Biochemist: The target is a response regulator receiver protein from Desulfuromonadia, possibly just one domain of it. The binder is a 75-residue minibinder.

Target: MMEMSISTPRSEGTTFAIYLPSVGEKSIAQSTYKETMVTGKQKNGYILVMDDEAFIRDLSIEMLGFLGYRVKTCIDGKEAVDLYKAAKVEGNPFSSVIMDLTIPGGMGGKEAAQLILAFDPAARLIVSSGYSADPAMDDYESHGFCAAVVKPYKVEELAKVL

Starting binder: ELRIRIRARRGGGRLTIFLYAESRNGVRRLTIVVFVRDASESRIREIRRMLDRIVEEARRNGINVDVDFLILRNQ

Predicted starting complex, target first:
Amino acid sequence: MMEMSISTPRSEGTTFAIYLPSVGEKSIAQSTYKETMVTGKQKNGYILVMDDEAFIRDLSIEMLGFLGYRVKTCIDGKEAVDLYKAAKVEGNPFSSVIMDLTIPGGMGGKEAAQLILAFDPAARLIVSSGYSADPAMDDYESHGFCAAVVKPYKVEELAKVL
Amino acid sequence: ELRIRIRARRGGGRLTIFLYAESRNGVRRLTIVVFVRDASESRIREIRRMLDRIVEEARRNGINVDVDFLILRNQ
Repeated sequence: MMEMSISTPRSEGTTFAIYLPSVGEKSIAQSTYKETMVTGKQKNGYILVMDDEAFIRDLSIEMLGFLGYRVKTCIDGKEAVDLYKAAKVEGNPFSSVIMDLTIPGGMGGKEAAQLILAFDPAARLIVSSGYSADPAMDDYESHGFCAAVVKPYKVEELAKVL
Repeated sequence: ELRIRIRARRGGGRLTIFLYAESRNGVRRLTIVVFVRDASESRIREIRRMLDRIVEEARRNGINVDVDFLILRNQ
């Protein structure tokens, strides 16, 4: 999957040219165009996002920020558990945690969820995956999650689960 | 070859663009997510026109494109 993000400061201008190879498939394109405008009111929410992919973490920061949430990111389940506990103890708890199901070489979302729920049974945990046929996405409640989302995220889908 | 030109001009607010390709039900799609913060109405209209041109160019090349244009306004 090709991924790219570009950000410019308010005071700077620039031109970006992106060149994509034509695919061999020719069809009438069915494109969608959505425009969403919000006034910058901050919501009462602090979201933790666990994902080992920088593109997903960066997208989460921008998209959840757009929805008015404060956001913290981390790369694996161990970090997620540590951050969740610290925030709770410090009186600045996360209102929700979005956790990737699988982290190569590290603690994934299932194990992290069990550890967090053992510490705080009221935790609101959301599972995320790029793989919609994963059994955990069909049976997320048995693993302690209250909702599921498929990444890369869409703003409307995040709004529905938060 | 599909060519997409994205132009950002001075003084036009913060512009952040995420671009990715995926396959859904065997259909290849290009997704463009554009976040705009603190931009004037004229700048927003300019970005909208740019996105319209990108969608049209993709259509001519048989590429399915999804655009999310997300605008955060000051109060």

Where is the site?

Structural biologist: It spans a helical face of the target, including F55, D58, L59, E62 and F66, and stretches nearer the N-terminus, including the strand from Q30 to T39. All structures and outcomes here are computed, and none has been tested experimentally.

Biochemist: Start with binder mutations I6R/R24H. I6, on strand 1, touches target F16 and I18; R24 has no steady partner. Is predicted affinity lower?

Structural biologist: No, higher, so this becomes the current lead. R6 keeps only target F16 and H24 finds no partner, so the contacts don't explain the gain.

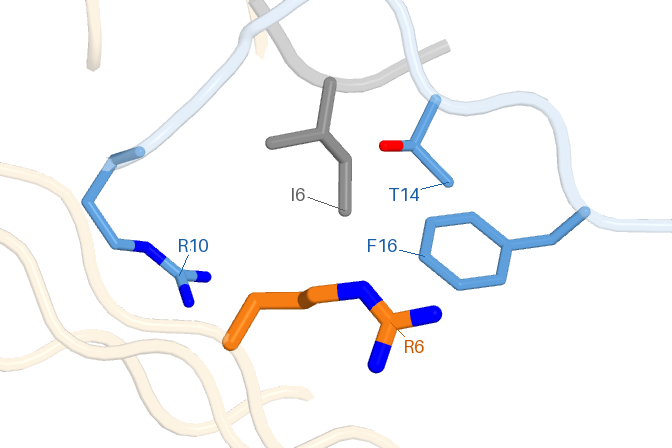
I6R near target R10, T14 and F16, with the old side chain gray, the new one orange and target residues blue. Dashes in these pictures mark polar contacts in a single prediction; the discussion ignores those that don't recur across predictions.

Biochemist: Next is L2I/R28H/F35L/D52F. On strand 3, F35 covers target L59, E62, M63 and F66, and R28 meets P21; the others make glancing contacts. Is this beneficial?

Structural biologist: No, it is predicted to be very detrimental. L35 reaches only target F66, and binder R14 loses its salt bridge to E62. Leucine may be too small for this patch, though the mutations aren't separated.

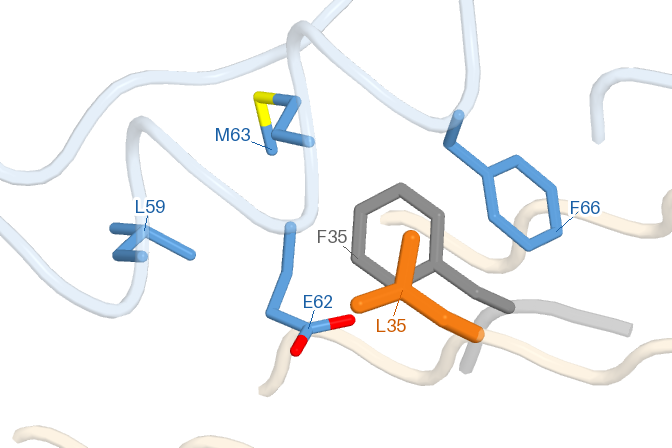
F35L beside target L59, E62, M63 and F66.

Biochemist: In L30A/I71V/L72M/R73E, L30 grazes target I18. On strand 4, I71 touches target E35 and M37, L72 touches V38 and F66, and R73 touches M37. Gain, loss or no change?

Structural biologist: A predicted loss. Backbone pairing survives, but V71 leaves target E35 and E73 trades M37 for T39. Thinner packing along that strand may contribute.

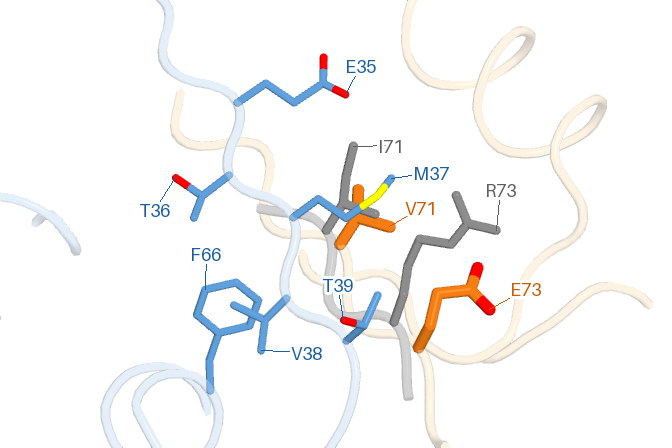
I71V/R73E along target E35 to T39.

Biochemist: With A21I/E22D/G26S/R29K, R29 hydrogen-bonds to target Q30's backbone, E22 brushes P152, and the others lack partners. How would you characterise the outcome?

Structural biologist: Predicted binding is about unchanged, so the current lead stays. K29 drops the hydrogen bond, which therefore seems dispensable.

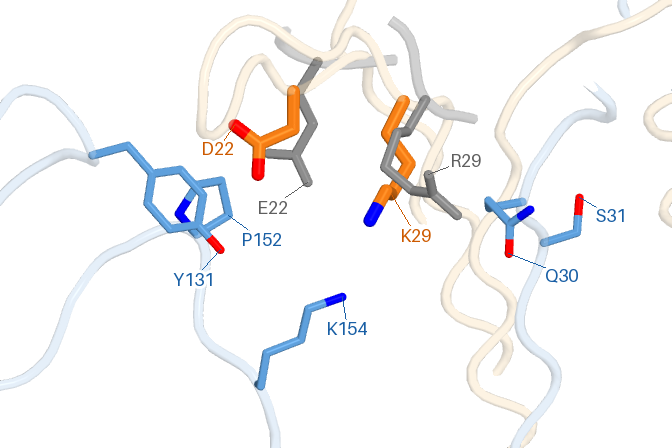
R29K/E22D near target Q30, S31, P152 and K154.

Biochemist: Consider T16V/E22S/V55I/F69Y. T16 touches target E62, while F69, on strand 4, touches E35 and pairs with the K34 and T36 backbone. The others hardly engage. Should this go into affinity maturation?

Structural biologist: No, it seems to undermine modelled binding severely. The binder shifts, and Y69 loses target E35 and T36 while meeting Y33. The added hydroxyl may fit poorly, but it isn't tested alone.

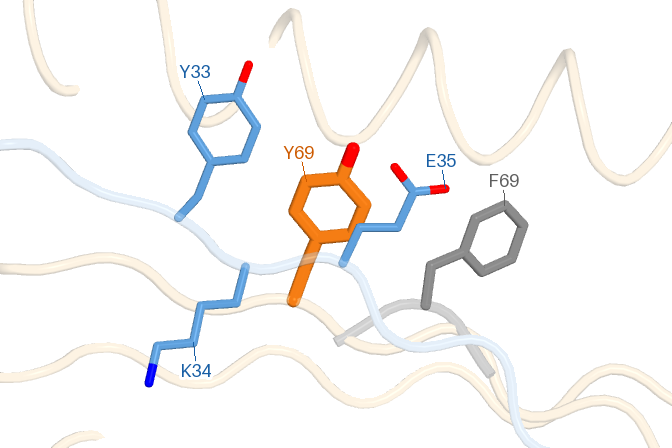
F69Y beside target Y33, K34 and E35.

Biochemist: D68E/L72I alters strand 4, where D68 lies near the like-charged target E156 and L72 touches V38 and F66. A colleague expects poorer binding. Is that so?

Structural biologist: No, predicted binding is comparable, and neither is kept. E68 skims target K154 and V155, while I72 retains F66. Both substitutions preserve the chemistry, which probably explains the tolerance.

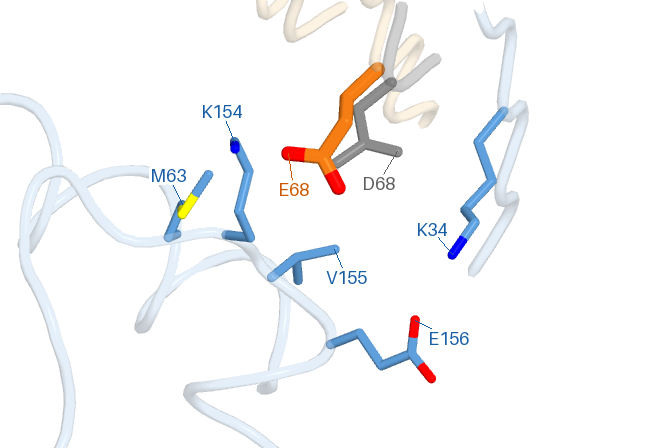
D68E near target K154, V155 and E156.

Biochemist: Now R5H/R7D/A21L/R73T. R5, on strand 1, salt-bridges target D58; R73 touches M37 and pairs with the V38 and G40 backbone. R7 and A21 lack partners. Does this retain less affinity?

Structural biologist: No, it is predicted to hold more, and becomes the current lead. H5 hydrogen-bonds to target D58 and rests against F55, while T73 adds a hydrogen bond to T39. L21 grazes target L20, and D7 sits near the like-charged E62. Histidine may suit a spot that is both acidic and aromatic, but credit can't be assigned.

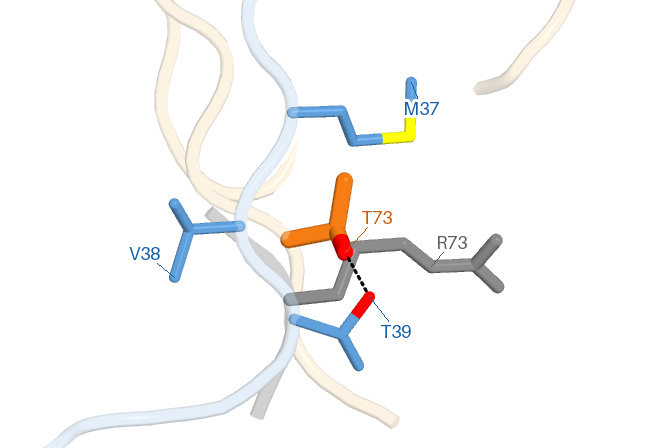
R73T beside target M37, V38 and T39.

Biochemist: In R3Y/L72I, R3 on strand 1 salt-bridges target E53 and touches F55; L72 meets V38 and F66. Does engagement benefit?

Structural biologist: No, it is predicted to suffer badly. Y3 keeps target F55 but loses the salt bridge, and binder H5 loses F55 and D58. Since L72I was tolerated earlier, R3Y is the likelier cause.

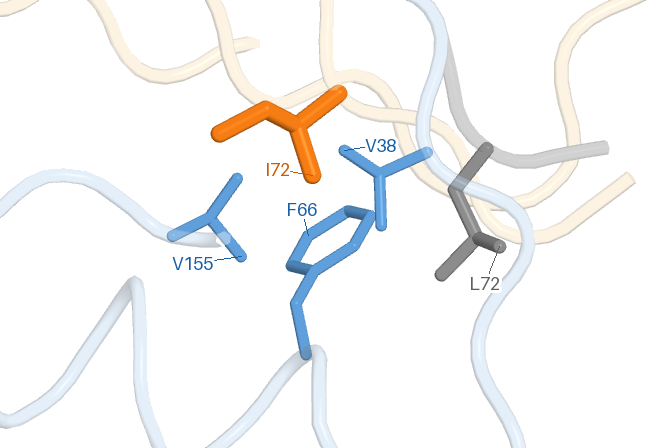
L72I near target V38, F66 and V155.

Biochemist: D68E/Q75N changes D68, near target E156, and the unpartnered terminal Q75. Gain, loss or no change?

Structural biologist: Essentially no predicted change. E68 hydrogen-bonds to target V155's backbone and avoids E156, which suggests that repulsion costs little.

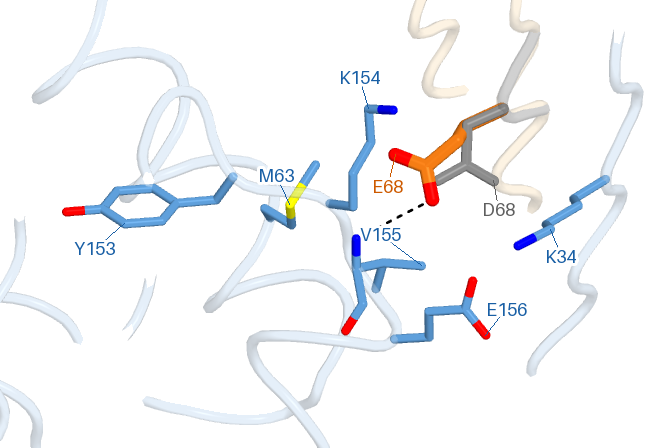
D68E beside target K154, V155 and E156.

Biochemist: Take R10I/E22D/R29T/F69Y. F69 lies against target Y33 and E35, R29 bonds to Q30, and the others make light contacts. What is the outcome?

Structural biologist: Greatly impaired binding, by prediction. The binder moves, and none of the new residues holds a steady contact. Both variants carrying F69Y shift, which casts suspicion on it without isolating it.

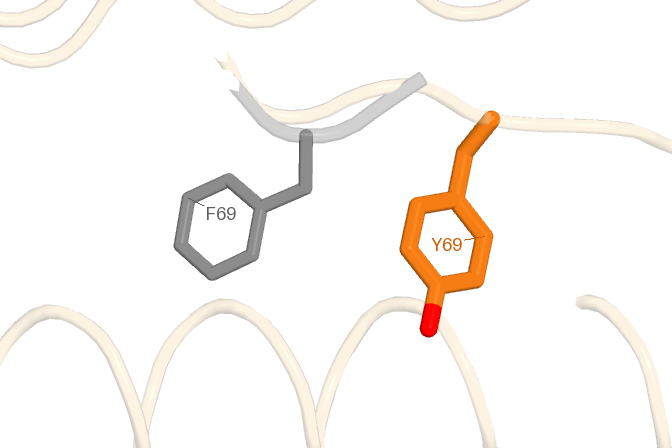
F69Y, with no target residue close enough to be drawn.

Biochemist: L72I/T73R involves L72, against target V38 and F66, and T73, which hydrogen-bonds to T39. Should it advance?

Structural biologist: It is optional, as predicted binding seems unaffected; the current lead stays. R73 loses the T39 bond but keeps the backbone pairing, so threonine probably wasn't the main source of the earlier gain.

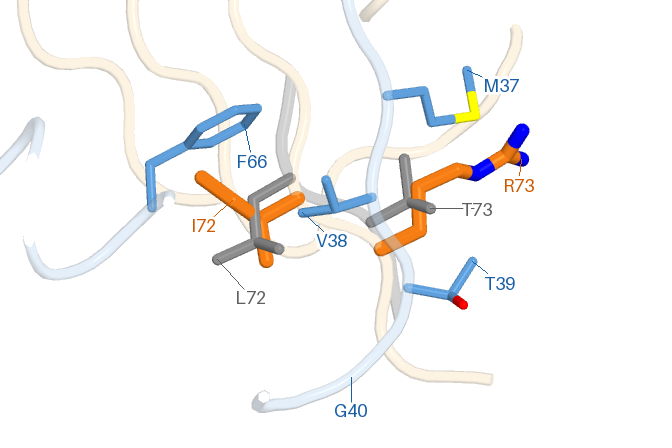
T73R/L72I beside target M37, V38, T39 and F66.

Biochemist: For A8Q/F18W, A8 brushes target T14, and F18, on strand 2, covers F55, D58, L59 and E62. Would my colleague be justified in expecting weaker binding?

Structural biologist: Yes, it is predicted to be far weaker. W18 keeps those partners and Q8 bonds to target E12, but binder H5 loses F55 and D58. The larger ring may crowd it out, though A8Q could contribute.

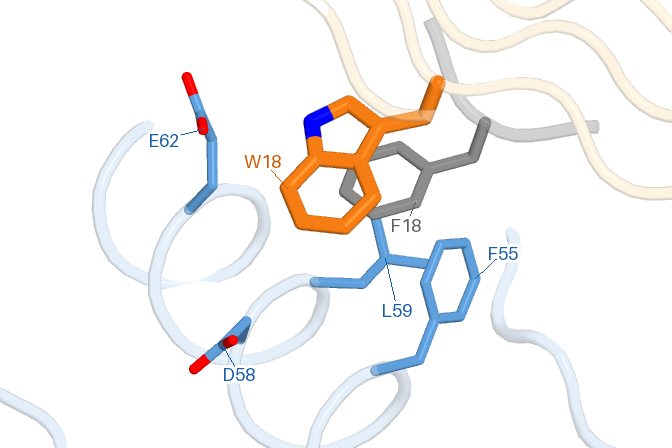
F18W against target F55, D58, L59 and E62.

Biochemist: L51D/T73V replaces L51, on the helix against target Y33, and T73, bonded to T39. Is less affinity retained?

Structural biologist: Yes, much less in the prediction. D51 scarcely reaches target Y33, and V73 touches T39 without the hydrogen bond. That bond seemed expendable, so I suspect the charge placed at a hydrophobic contact.

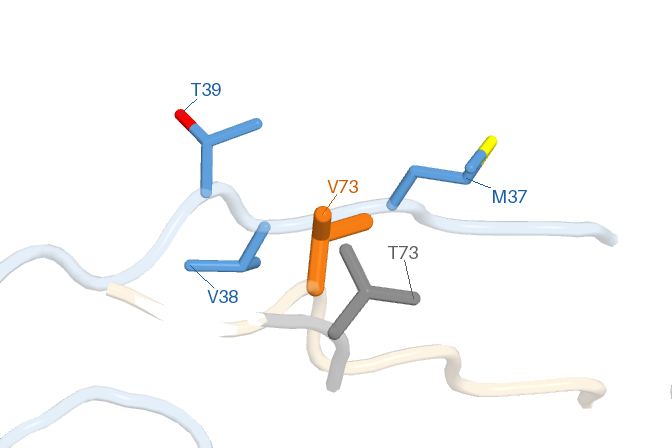
T73V beside target M37, V38 and T39.

Biochemist: In R37T/E46W, R37 on strand 3 salt-bridges target E62, and the helix's E46 touches P9. Is this beneficial?

Structural biologist: No, it is predicted to be inconsequential. T37 loses the bridge, while W46 spreads over target S7 to P9. The effects may be small or may cancel.

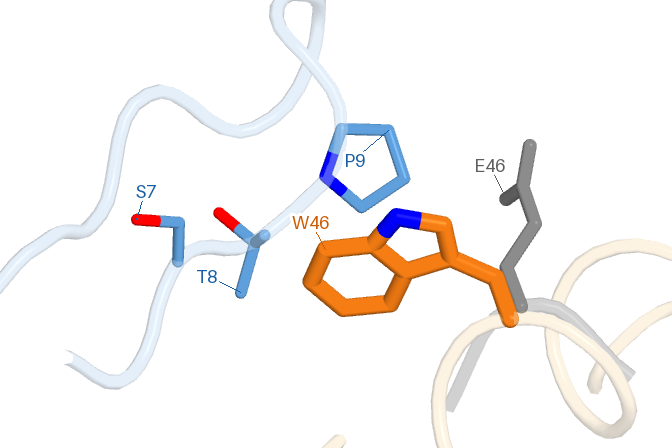
E46W beside target S7, T8 and P9.

Biochemist: Then R3H/R48K/I71Y/L72R. R3 and R48 salt-bridge target E53 and E35 respectively; I71 touches E35 and M37, and L72 touches V38 and F66. Gain or loss?

Structural biologist: A large predicted loss. K48 keeps its bridge and Y71 bonds to target E35, but H3 disengages and R72 leaves F66. Losing arginine at 3 and adding charge at hydrophobic 72 are both plausible causes.

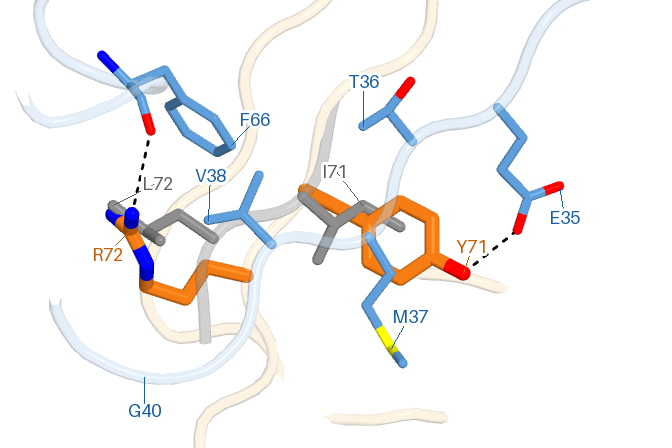
I71Y/L72R near target E35, M37, V38 and F66.

Biochemist: With E46G/E57L/I63L/D68E, E46 touches target P9, E57 touches M2, I63 touches M2 and L20, and D68 neighbours E156. How does binding fare?

Structural biologist: It is about unchanged in the model, so nothing carries forward. G46 and L57 make only faint contacts, and L63 keeps target M2. These contacts near the target's N-terminus appear forgiving.

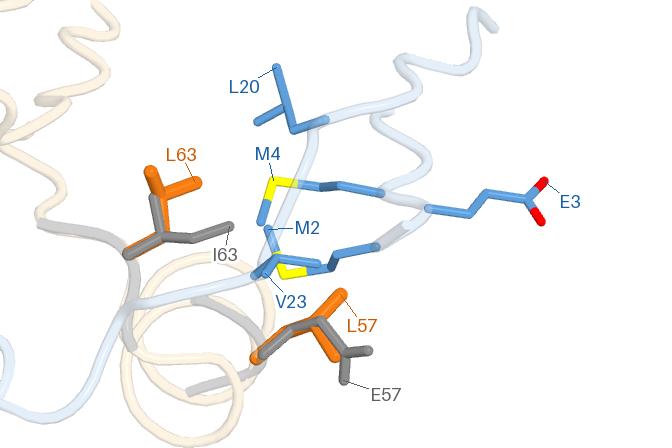
I63L/E57L near target M2, M4 and L20.

Biochemist: Consider R14Y/R43Y/D66Y/L70R. R14 salt-bridges target E62, R43 grazes P9, D66 hydrogen-bonds to T32, and L70 rests on F66 and V155. Is it worth maturing?

Structural biologist: No, it seems to undermine predicted binding. R70 gains a salt bridge to target E156 but approaches the positive K34, while Y14 and Y66 lose their predecessors' polar bonds. The new bridge apparently cannot compensate.

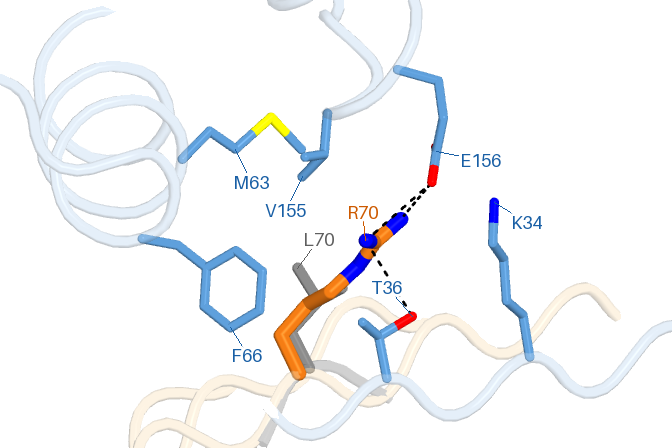
R70 of L70R among target K34, T36, F66, V155 and E156.

Biochemist: R6V/L19F changes R6, against target F16, and strand 2's L19, against I18. My colleague expects poorer binding. Do you agree?

Structural biologist: Yes, it is predicted to be poorer. V6 keeps target F16 and F19 reaches both F16 and I18, so the contacts offer no clear reason.

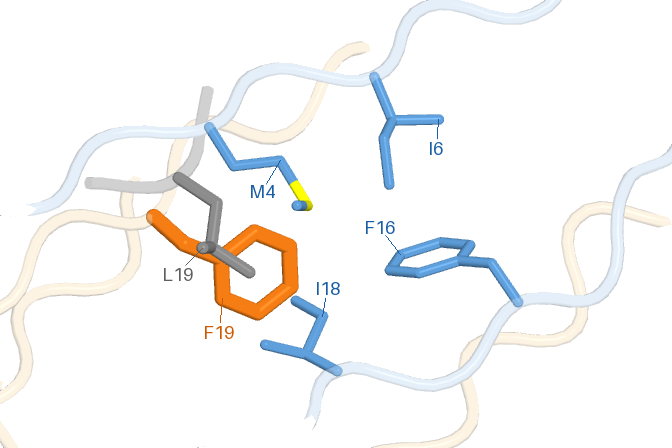
L19F beside target F16 and I18.

Biochemist: In L2Q/E57K/L70V/L72W, L2 brushes target I18, E57 touches M2, L70 touches F66 and V155, and L72 touches V38 and F66. Does affinity fall?

Structural biologist: Yes, sharply in the prediction. V70 keeps its partners, W72 trades target V38 for G40, and binder H5 loses its bond to D58. Tryptophan may be too bulky there, though any of the mutations could contribute.

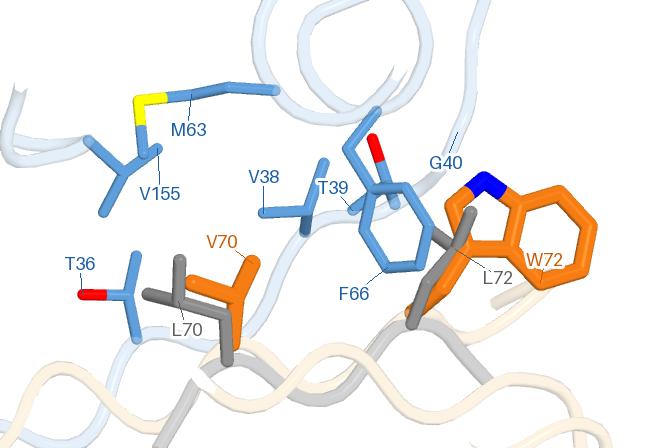
L70V/L72W near target V38, G40, F66 and V155.

Biochemist: Which design is best overall?

Structural biologist: The one carrying I6R/R24H and R5H/R7D/A21L/R73T. Its predicted interface is confident and better than the starting one.

Final binder: ELRIHRDARRGGGRLTIFLYLESHNGVRRLTIVVFVRDASESRIREIRRMLDRIVEEARRNGINVDVDFLILTNQ

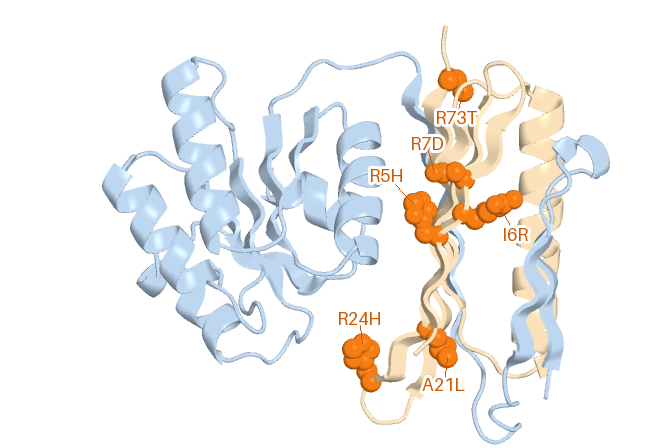
The final complex, with the target pale blue, the binder pale orange and side chains that differ from the start as orange spheres.

Biochemist: What does this target want from a binder?

Structural biologist: The predictions favor binder strand 4, from V65 to T73, pairing with the target's strand, with F69, L70, I71 and leucine or isoleucine at 72 supplying hydrophobic contacts, and L51 covering target Y33. Against the target's helical face, they favor phenylalanines at binder 18 and 35, with R3 reaching target E53 and H5 meeting F55 and D58. Binder positions 29, 46, 68 and 73 tolerate some change.

They argue against resizing those phenylalanines, replacing R3, tyrosine at 69, charge at 51, 70 or 72, and tryptophan at 72. These mutations all came in groups, so each warning is an inference.